Student: How does an antibody grip a surface where acidic side chains, lysines and exposed hydrophobic groups lie side by side? The target is an EF-hand domain-containing protein from Glomeraceae: MSLNNNNISNDDENFLKDFLKDFYRQIIKIENYKKIENILIDWIKDYFIIKEKNSLMILQLMENHEEKENWFSSLIGFFYEFDIDDNNIMDKNKSLNFYLLSINNYKDKKLNSMYQLLNIIISKYLLSFYYYKDIISL

The starting antibody Fv, numbered sequentially along each chain, is: VH: QVQLQESGGGLVNLGGSMTLSCVASGFDFEFYSMSWVRQTPEKTLELVAAIRARRGKKYYPDTLKGRVTISRDNAKKTLYLQMSSLNFEDTALYYCARATNGNHLLTYWGQGTTVTVSS VL: DIELTQSPPSLPVSLGDQVSISCRSSQSLVNSRGNNLLHWYLQKPGQSPKLVIYKASKLYSGVPDRFSGSGSGTDFTLKISRVAAEDLGLYFCSQYLQYPTTFGSGTKLEIK

Predicted complex (target, then binder):
């Protein structure tokens, strides 16, 4: 897909929605909370290998999506917290801001899709773990 | 359909130079790390060069550094390999390959272009 | 550079045989997350290499389940439970723990 992305294909749209749902499903399956981040990072890498997707392209698709803040801010934040495929994009401050976006945008607004709900749940989950790491790293 | 088509191989004199090209189609070329891998007549595989996505960082094995240059033209969806000071050990089938996860796995390989160094 | 030593270099078989191919690394291929970054490729006659197994034991998409991979650290094995004609060719192990990516010397799987 071109960087002049005038049209996001239905296949790309469906992939992003499935990715969000499947990421959430992975979160609820995790039993070893001490390795949560490593499990999720490795799962994304395997998911993209099997689905034949490029992580930088998927990040750009999410960032250019009209619902990026309401549906995908959790995943965008996760990509910036971790450099999944050595793209040299790690930015912990940007990651924090993206996790907070879905939470802050919701407070005075009604939910209007399942994807917004999933995004908020995932953002809260990842944000709580983000703060845990900051405490430990002191 | 992901396709990688190498060209520019052939017979070259000892000490000479040549440029290989790889034209990509069926995917958004600029988002993918690309590599050149060669296969010797003994069937040994060796990384020649790699380049990250977009205007990405270039990587070379120490043994080839200084005589090999990888580059990409994202507008033309073309990967290049420039080689100089060619010796007999450079005789090989040169593959263009695309990584699926940044520069992690080489999941798509072209058909290759043969370089033969002669005196 | 990380050296990968494959054995045997040639493996004559009959169709239906169970076979094993070995790859030994000069250093551990375990990354900081505990993954073994060893991959297996098959190059069929007249074709370019294709990925079979990644991260030592994971089957790539479309690869039959008669293929399996095992091992950890420095010692790795590819197994084929019932060799089919389409499994014949050159097998390479490869590592991506550090640059440059390196390959094993290859194992040729061929009919007796």
């Amino acid at each position: 897909m071109s960087l002049n992305n005038n049209n996001i294909s239905n296949d790309d749209e469906n992939f992003l929605k499935d990715f969000l749902k499947d990421f959430y499903r992975q979160i609820i399956k995790i039993e070893n909370y001490k390795k949560i981040e490593n499990i999720l990072i490795d799962w994304i890498k395997d998911y993209f290998i099997i689905k034949e997707k490029n992580s930088l392209m998927i990040l750009q698709l999410m960032e250019n999506h009209e619902e990026k803040e309401n549906w995908f801010s959790s995943l965008i934040g996760f990509f910036y917290e971790f450099d999944i495929d050595d793209n040299n994009i790690m930015d912990k401050n940007k990651s924090l801001n993206f996790y907070l976006l879905s939470i802050n945008n919701y407070k005075d607004k009604k939910l209007n899709s399942m994807y917004q709900l999933l995004n908020i749940i995932i953002s809260k989950y990842l944000l709580s773990f983000y703060y845990y790491k900051d405490i430990i790293s002191l | 359909q992901v396709q990688l088509q190498e060209s520019g191989g052939g017979l070259v004199n000892l000490g000479g130079s040549m440029t290989l090209s790889c034209v990509a189609s069926g995917f958004d070329f600029e988002f993918y790390s690309m590599s050149w891998v060669r296969q010797t007549p003994e069937k040994t595989l060796e990384l020649v060069a790699a380049i990250r996505a977009r205007r990405g960082k270039k990587y070379y094995p120490d043994t080839l550094k200084g005589r090999v240059t990888i580059s990409r033209d994202n507008a033309k969806k073309t990967l290049y390999l420039q080689m100089s000071s060619l010796n007999f050990e450079d005789t090989a089938l040169y593959y263009c390959a695309r990584a699926t996860n940044g520069n992690h796995l080489l999941t798509y390989w072209g058909q290759g272009t043969t370089v033969t160094v002669s005196s | 550079d990380i050296e990968l030593t494959q054995s045997p270099p040639s493996l004559p078989v009959s169709l239906g045989d169970q076979v094993s191919i070995s790859c030994r690394s000069s250093q551990s291929l375990v990354n900081s997350r505990g993954n073994n970054l060893l991959h297996w490729y098959l190059q069929k006659p007249g074709q370019s290499p294709k990925l079979v197994i990644y991260k030592a034991s994971k089957l790539y998409s479309g690869v039959p389940d008669r293929f399996s991979g095992s091992g950890s650290g420095t010692d790795f094995t590819l197994k084929i439970s019932r060799v089919a004609a389409e499994d014949l060719g050159l097998y390479f192990c490869s590592q991506y723990l550090q640059y440059p990516t390196t390959f094993g010397s290859g194992t040729k799987l061929e009919i007796k």

Tutor: It must satisfy the charges while covering the nonpolar patches. Here, the target's helices present Asp42, Lys45, Asp46, Ile49, Leu56 and Met57, and its loops supply Asn54, Asp85 and Asp86. All the structures and effects we discuss are computed predictions, not measurements.

Student: What happens with heavy Arg52Lys and Asn101Arg together?

Tutor: That mutant scores below the parent sequence. In the parent, Arg52 in CDR-H2 hydrogen-bonds to the backbone of target Asp86, and Asn101 in CDR-H3 rests against target Asp85. The mutant cannot be placed reliably, so its contacts are unknown.

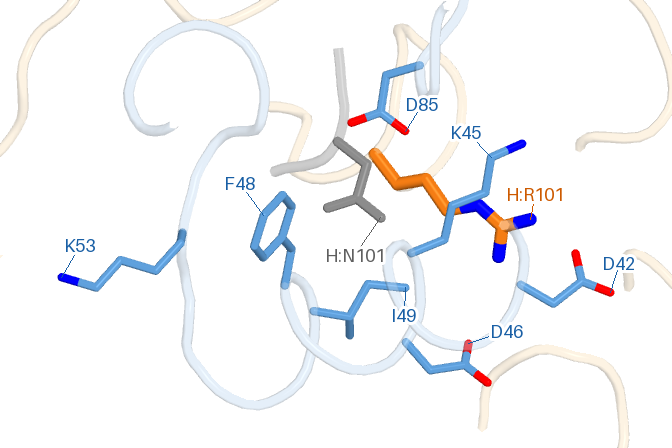
Heavy Asn101Arg near target Lys45, Ile49 and Asp85, with the old side chain gray, the new one orange and target residues blue. These views use one predicted model apiece and draw its polar contacts as dashes; the description keeps to bonds found in a majority of the models.

Student: And heavy Asn101Arg alone?

Tutor: It is predicted to bind much more weakly, again with an uncertain pose. Arginine near target Asp85 sounds attractive, but it may be too long for the space, or repelled by target Lys45 and Lys53.

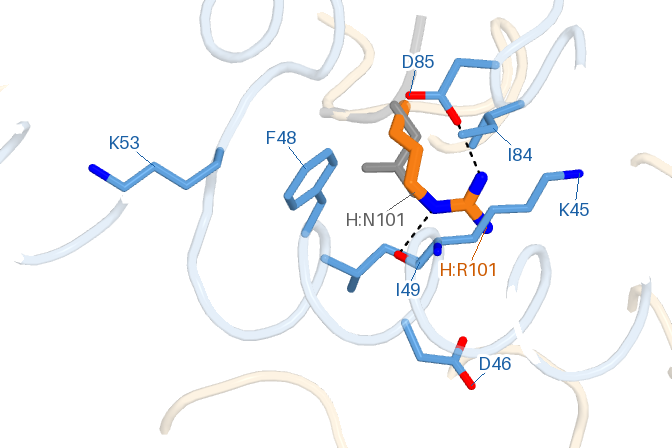
Heavy Asn101Arg with target Lys45, Lys53 and Asp85.

Student: What about heavy Arg52Lys with light Tyr54Gly?

Tutor: The pair scores far below the parent, with no dependable pose. Glycine removes a framework ring that lies against target Ile49 and Ile50, while lysine lacks arginine's broad hydrogen-bonding head. Either could be costly.

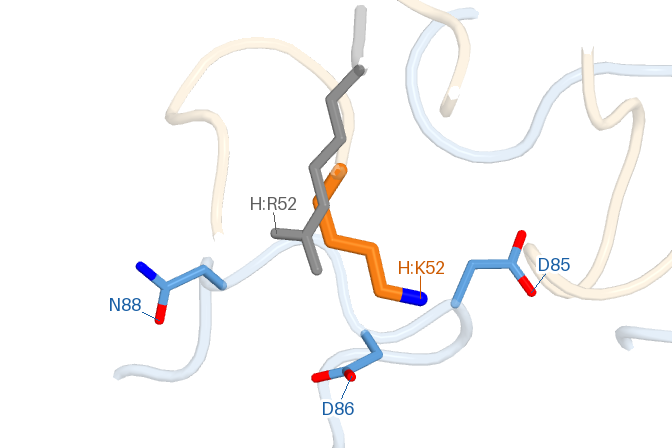
Heavy Arg52Lys beside target Asp85, Asp86 and Asn88.

Student: How does heavy Asn103Tyr fare?

Tutor: It is predicted to strengthen binding greatly, and becomes the parent sequence. The asparagine in CDR-H3 only grazes target Asp85, whereas tyrosine lies against target Lys45 and Ile49. Its ring plausibly covers the isoleucine and the lysine's hydrocarbon stem, outweighing light Tyr54's lost contact with target Ile50.

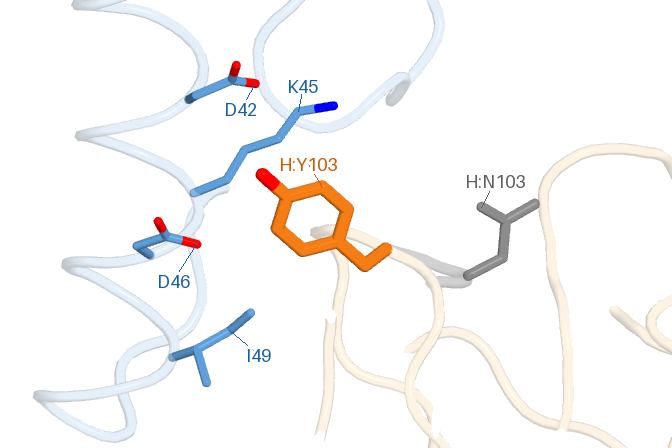
Heavy Asn103Tyr among target Asp42, Lys45 and Ile49, with the old binder laid onto the new pose.

Student: What do heavy Ala99Val and Asn101Asp do?

Tutor: Together they score above the parent, and both are kept. Position 99 makes no lasting target contact either way. Position 101 stays against target Asp85 but gives up the hydrogen bonds it makes to target Asn54 and Asn87 in the parent. Meanwhile, the backbone of heavy Gly102 gains one to target Lys45. CDR-H3 may settle differently, though neither change can take the credit alone.

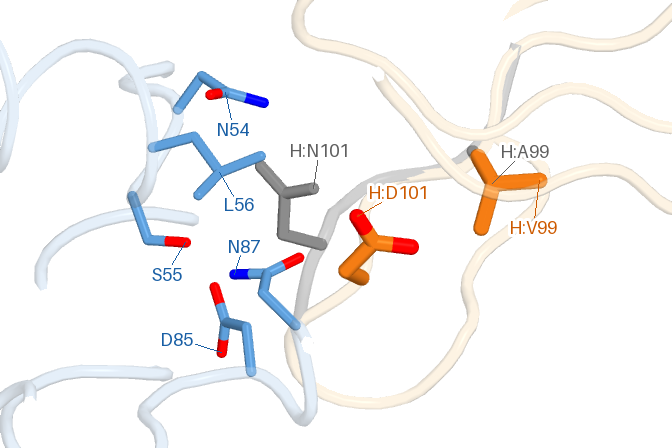
Heavy Asn101Asp and Ala99Val with target Asn54, Asp85 and Asn87.

Student: Suppose we combine heavy Arg54Ile and Leu105Tyr?

Tutor: Predicted binding is much weaker, and the pose is unresolved. In the parent, Arg54 in CDR-H2 hydrogen-bonds to target Gln60, which an isoleucine side chain cannot do. Leu105 in CDR-H3 sits against target Ile49, where tyrosine might crowd.

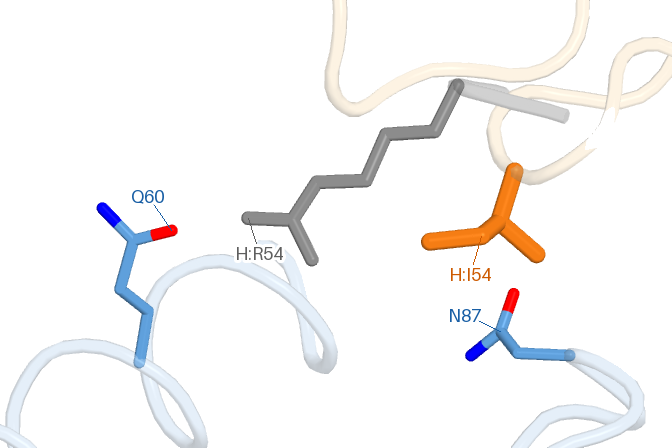
Heavy Arg54Ile near target Gln60 and Asn87, with the mutant laid onto the earlier pose.

Student: What if heavy Tyr103Asn restores the original residue?

Tutor: This mutant scores far below the parent. Tyr103 there hydrogen-bonds to target Asp42 as well as covering Lys45 and Ile49; asparagine merely brushes Lys45. Heavy Gly102 also loses its hydrogen bond. Heavy Asp101 gains a salt bridge to target Lys45, but faces the like charge of Asp85. This isolated change supports the tyrosine's importance.

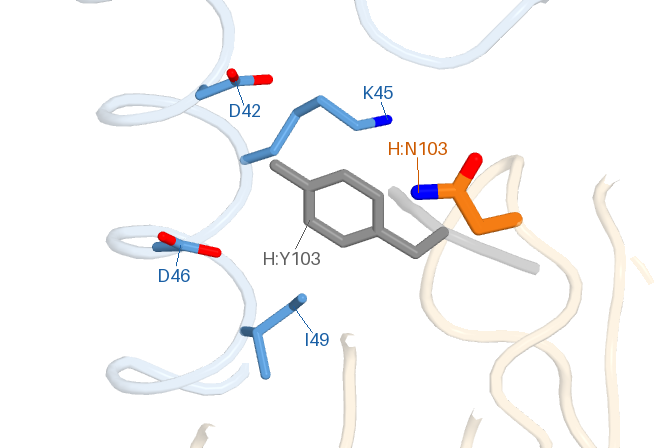
Heavy Tyr103Asn with target Asp42, Lys45 and Ile49.

Student: How about heavy Arg55Ile?

Tutor: It scores level with the parent, which stays. This CDR-H2 arginine has no persistent partner, and isoleucine only skims target Asn87 and Asn88. Heavy Arg54 picks up contact with target Leu56, to no evident benefit.

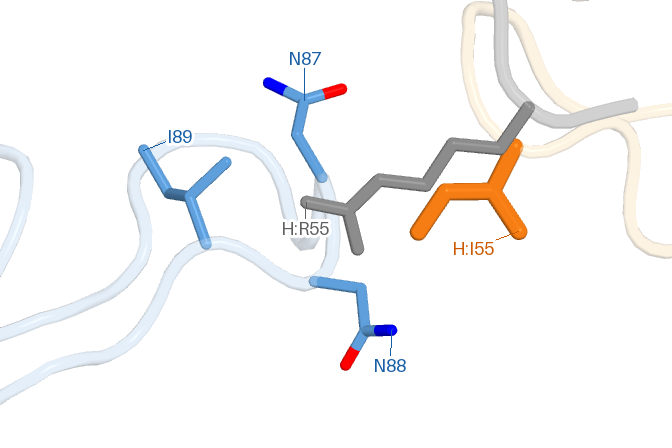
Heavy Arg55Ile near target Asn87, Asn88 and Ile89.

Student: And heavy Asp28Ser with Tyr103His?

Tutor: They are predicted to weaken binding sharply. In CDR-H1, serine keeps little of aspartate's contact with target Met57. Histidine, though aromatic, holds none of tyrosine's contacts, and heavy Gly102's hydrogen bond disappears. The smaller ring may lack the reach, but both changes could contribute.

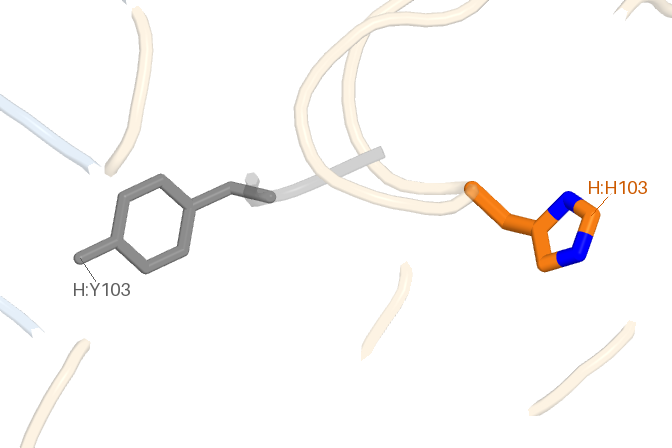
Heavy Tyr103His, with the old binder laid onto the new pose and no target residue close enough to draw.

Student: Does light Tyr60Phe make a difference?

Tutor: Predicted binding is about the same, so the parent stands. Either ring in CDR-L2 rests on target Ile49, suggesting that the hydroxyl adds little here.

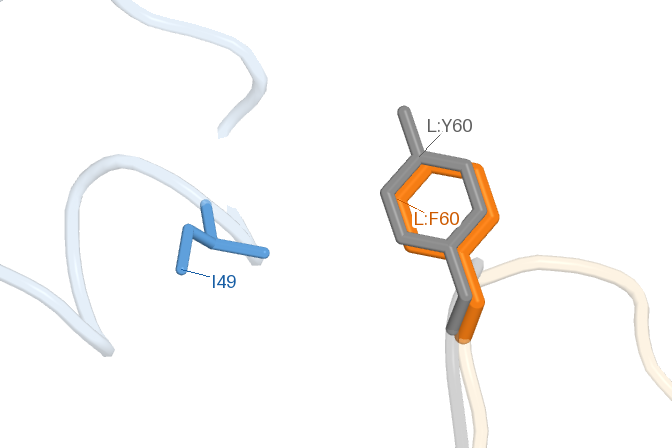
Light Tyr60Phe beside target Ile49.

Student: What about heavy Arg55Lys?

Tutor: It scores on a par with the parent and is not kept. Neither side chain engages the target steadily. Since isoleucine also passes, this position appears indifferent to positive charge.

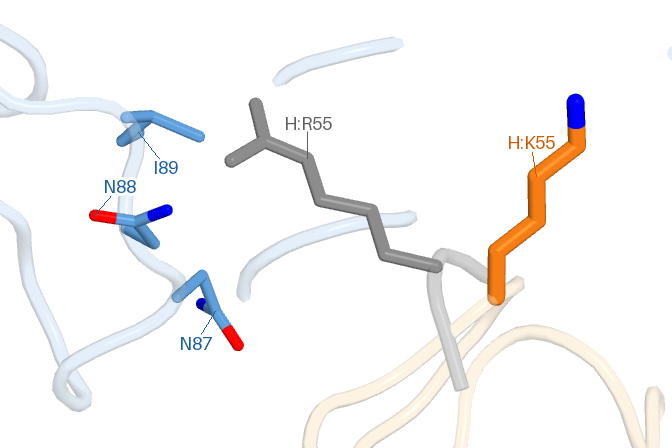
Heavy Arg55Lys near target Asn87, Asn88 and Ile89.

Student: What comes of heavy Ala53Gly with Thr100Asn?

Tutor: The mutant is predicted to bind more tightly, and becomes the parent sequence. In CDR-H3, Asn100 settles against target Ile49, which threonine hardly reaches. Position 53 in CDR-H2 only grazes target Leu56 either way, but neighboring Arg54 now leans on that leucine. Heavy Tyr108 also gains a hydrogen bond to target Glu52. Glycine may let its loop adjust, although the two effects cannot be separated.

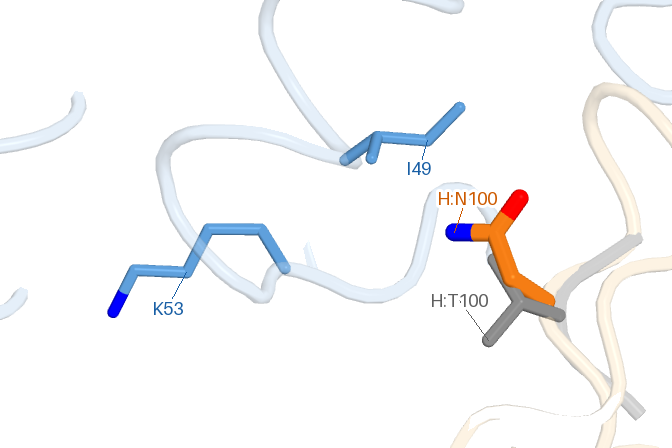
Heavy Thr100Asn with target Ile49 and Lys53.

Student: And heavy Tyr32Leu with light Lys58Asn?

Tutor: That combination scores below the parent. Leucine in CDR-H1 still meets target Asn54, while the CDR-L2 change loses only a glancing contact with target Asp46. The contacts do not clearly explain the drop.

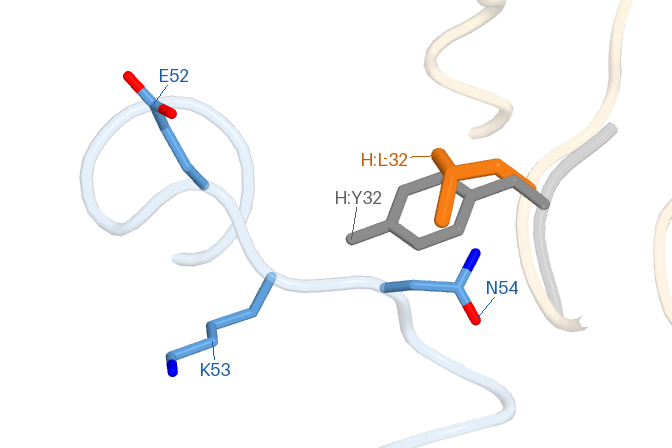
Heavy Tyr32Leu near target Glu52, Lys53 and Asn54.

Student: How do heavy Asp28Val and Tyr103Asp fare?

Tutor: They score far below the parent. Valine preserves contact with target Met57, but aspartate loses the hydrogen bond to target Asp42 and scarcely reaches Lys45 or Ile49. Heavy Arg54, Asn100 and Gly102 lose contacts too, despite a new salt bridge from light Lys58 to target Asp46. Losing the ring is the likelier cause, perhaps worsened by putting an acid near target Asp42.

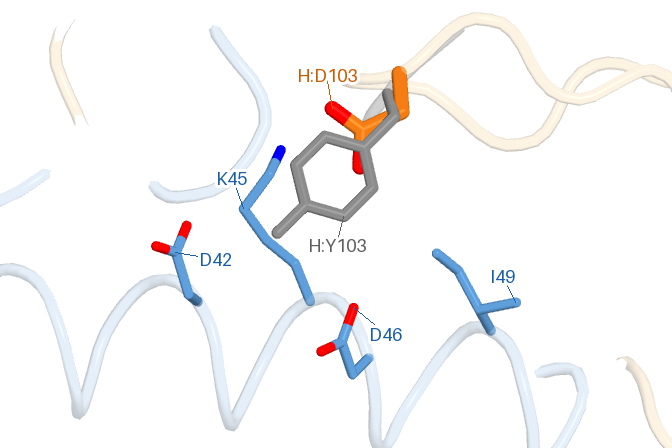
Heavy Tyr103Asp among target Asp42, Lys45, Asp46 and Ile49.

Student: Which design comes out best overall?

Tutor: The one carrying heavy Ala53Gly, Ala99Val, Thr100Asn, Asn101Asp and Asn103Tyr, with the light chain unchanged. It scores far above the start and has a confidently predicted interface: VH: QVQLQESGGGLVNLGGSMTLSCVASGFDFEFYSMSWVRQTPEKTLELVAAIRGRRGKKYYPDTLKGRVTISRDNAKKTLYLQMSSLNFEDTALYYCARVNDGYHLLTYWGQGTTVTVSS VL: DIELTQSPPSLPVSLGDQVSISCRSSQSLVNSRGNNLLHWYLQKPGQSPKLVIYKASKLYSGVPDRFSGSGSGTDFTLKISRVAAEDLGLYFCSQYLQYPTTFGSGTKLEIK

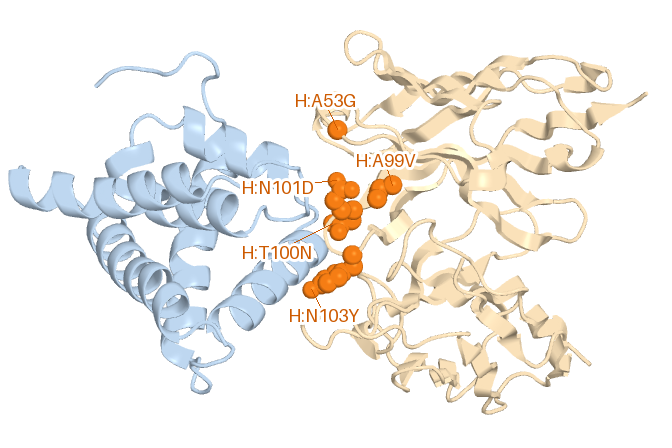
The final complex, with the target pale blue, the binder pale orange and the changed side chains as orange spheres.

Student: So what does this target want from a binder?

Tutor: The predictions most clearly favor tyrosine at heavy 103, its ring covering target Lys45 and Ile49 and its hydroxyl within reach of Asp42. Heavy Asn100 and Leu105 and light Tyr54 also surround Ile49, as does light 60, where tyrosine or phenylalanine serves.

In the model, the target's acids meet positive or hydrogen-bonding partners: light Arg33 and Asn35 at Asp42, light Lys55 at Asp46, heavy Tyr108 at Glu52, and heavy Arg52 at the backbone of Asp85 and Asp86. Heavy Phe31 covers target Leu56 and Met57. These roles rest on contacts rather than isolated changes.

The predictions favor a compact asparagine or aspartate at heavy 101, and leave latitude at heavy 55. They argue against smaller polar residues at heavy 103, and against arginine at heavy 101, however inviting the nearby acid looks.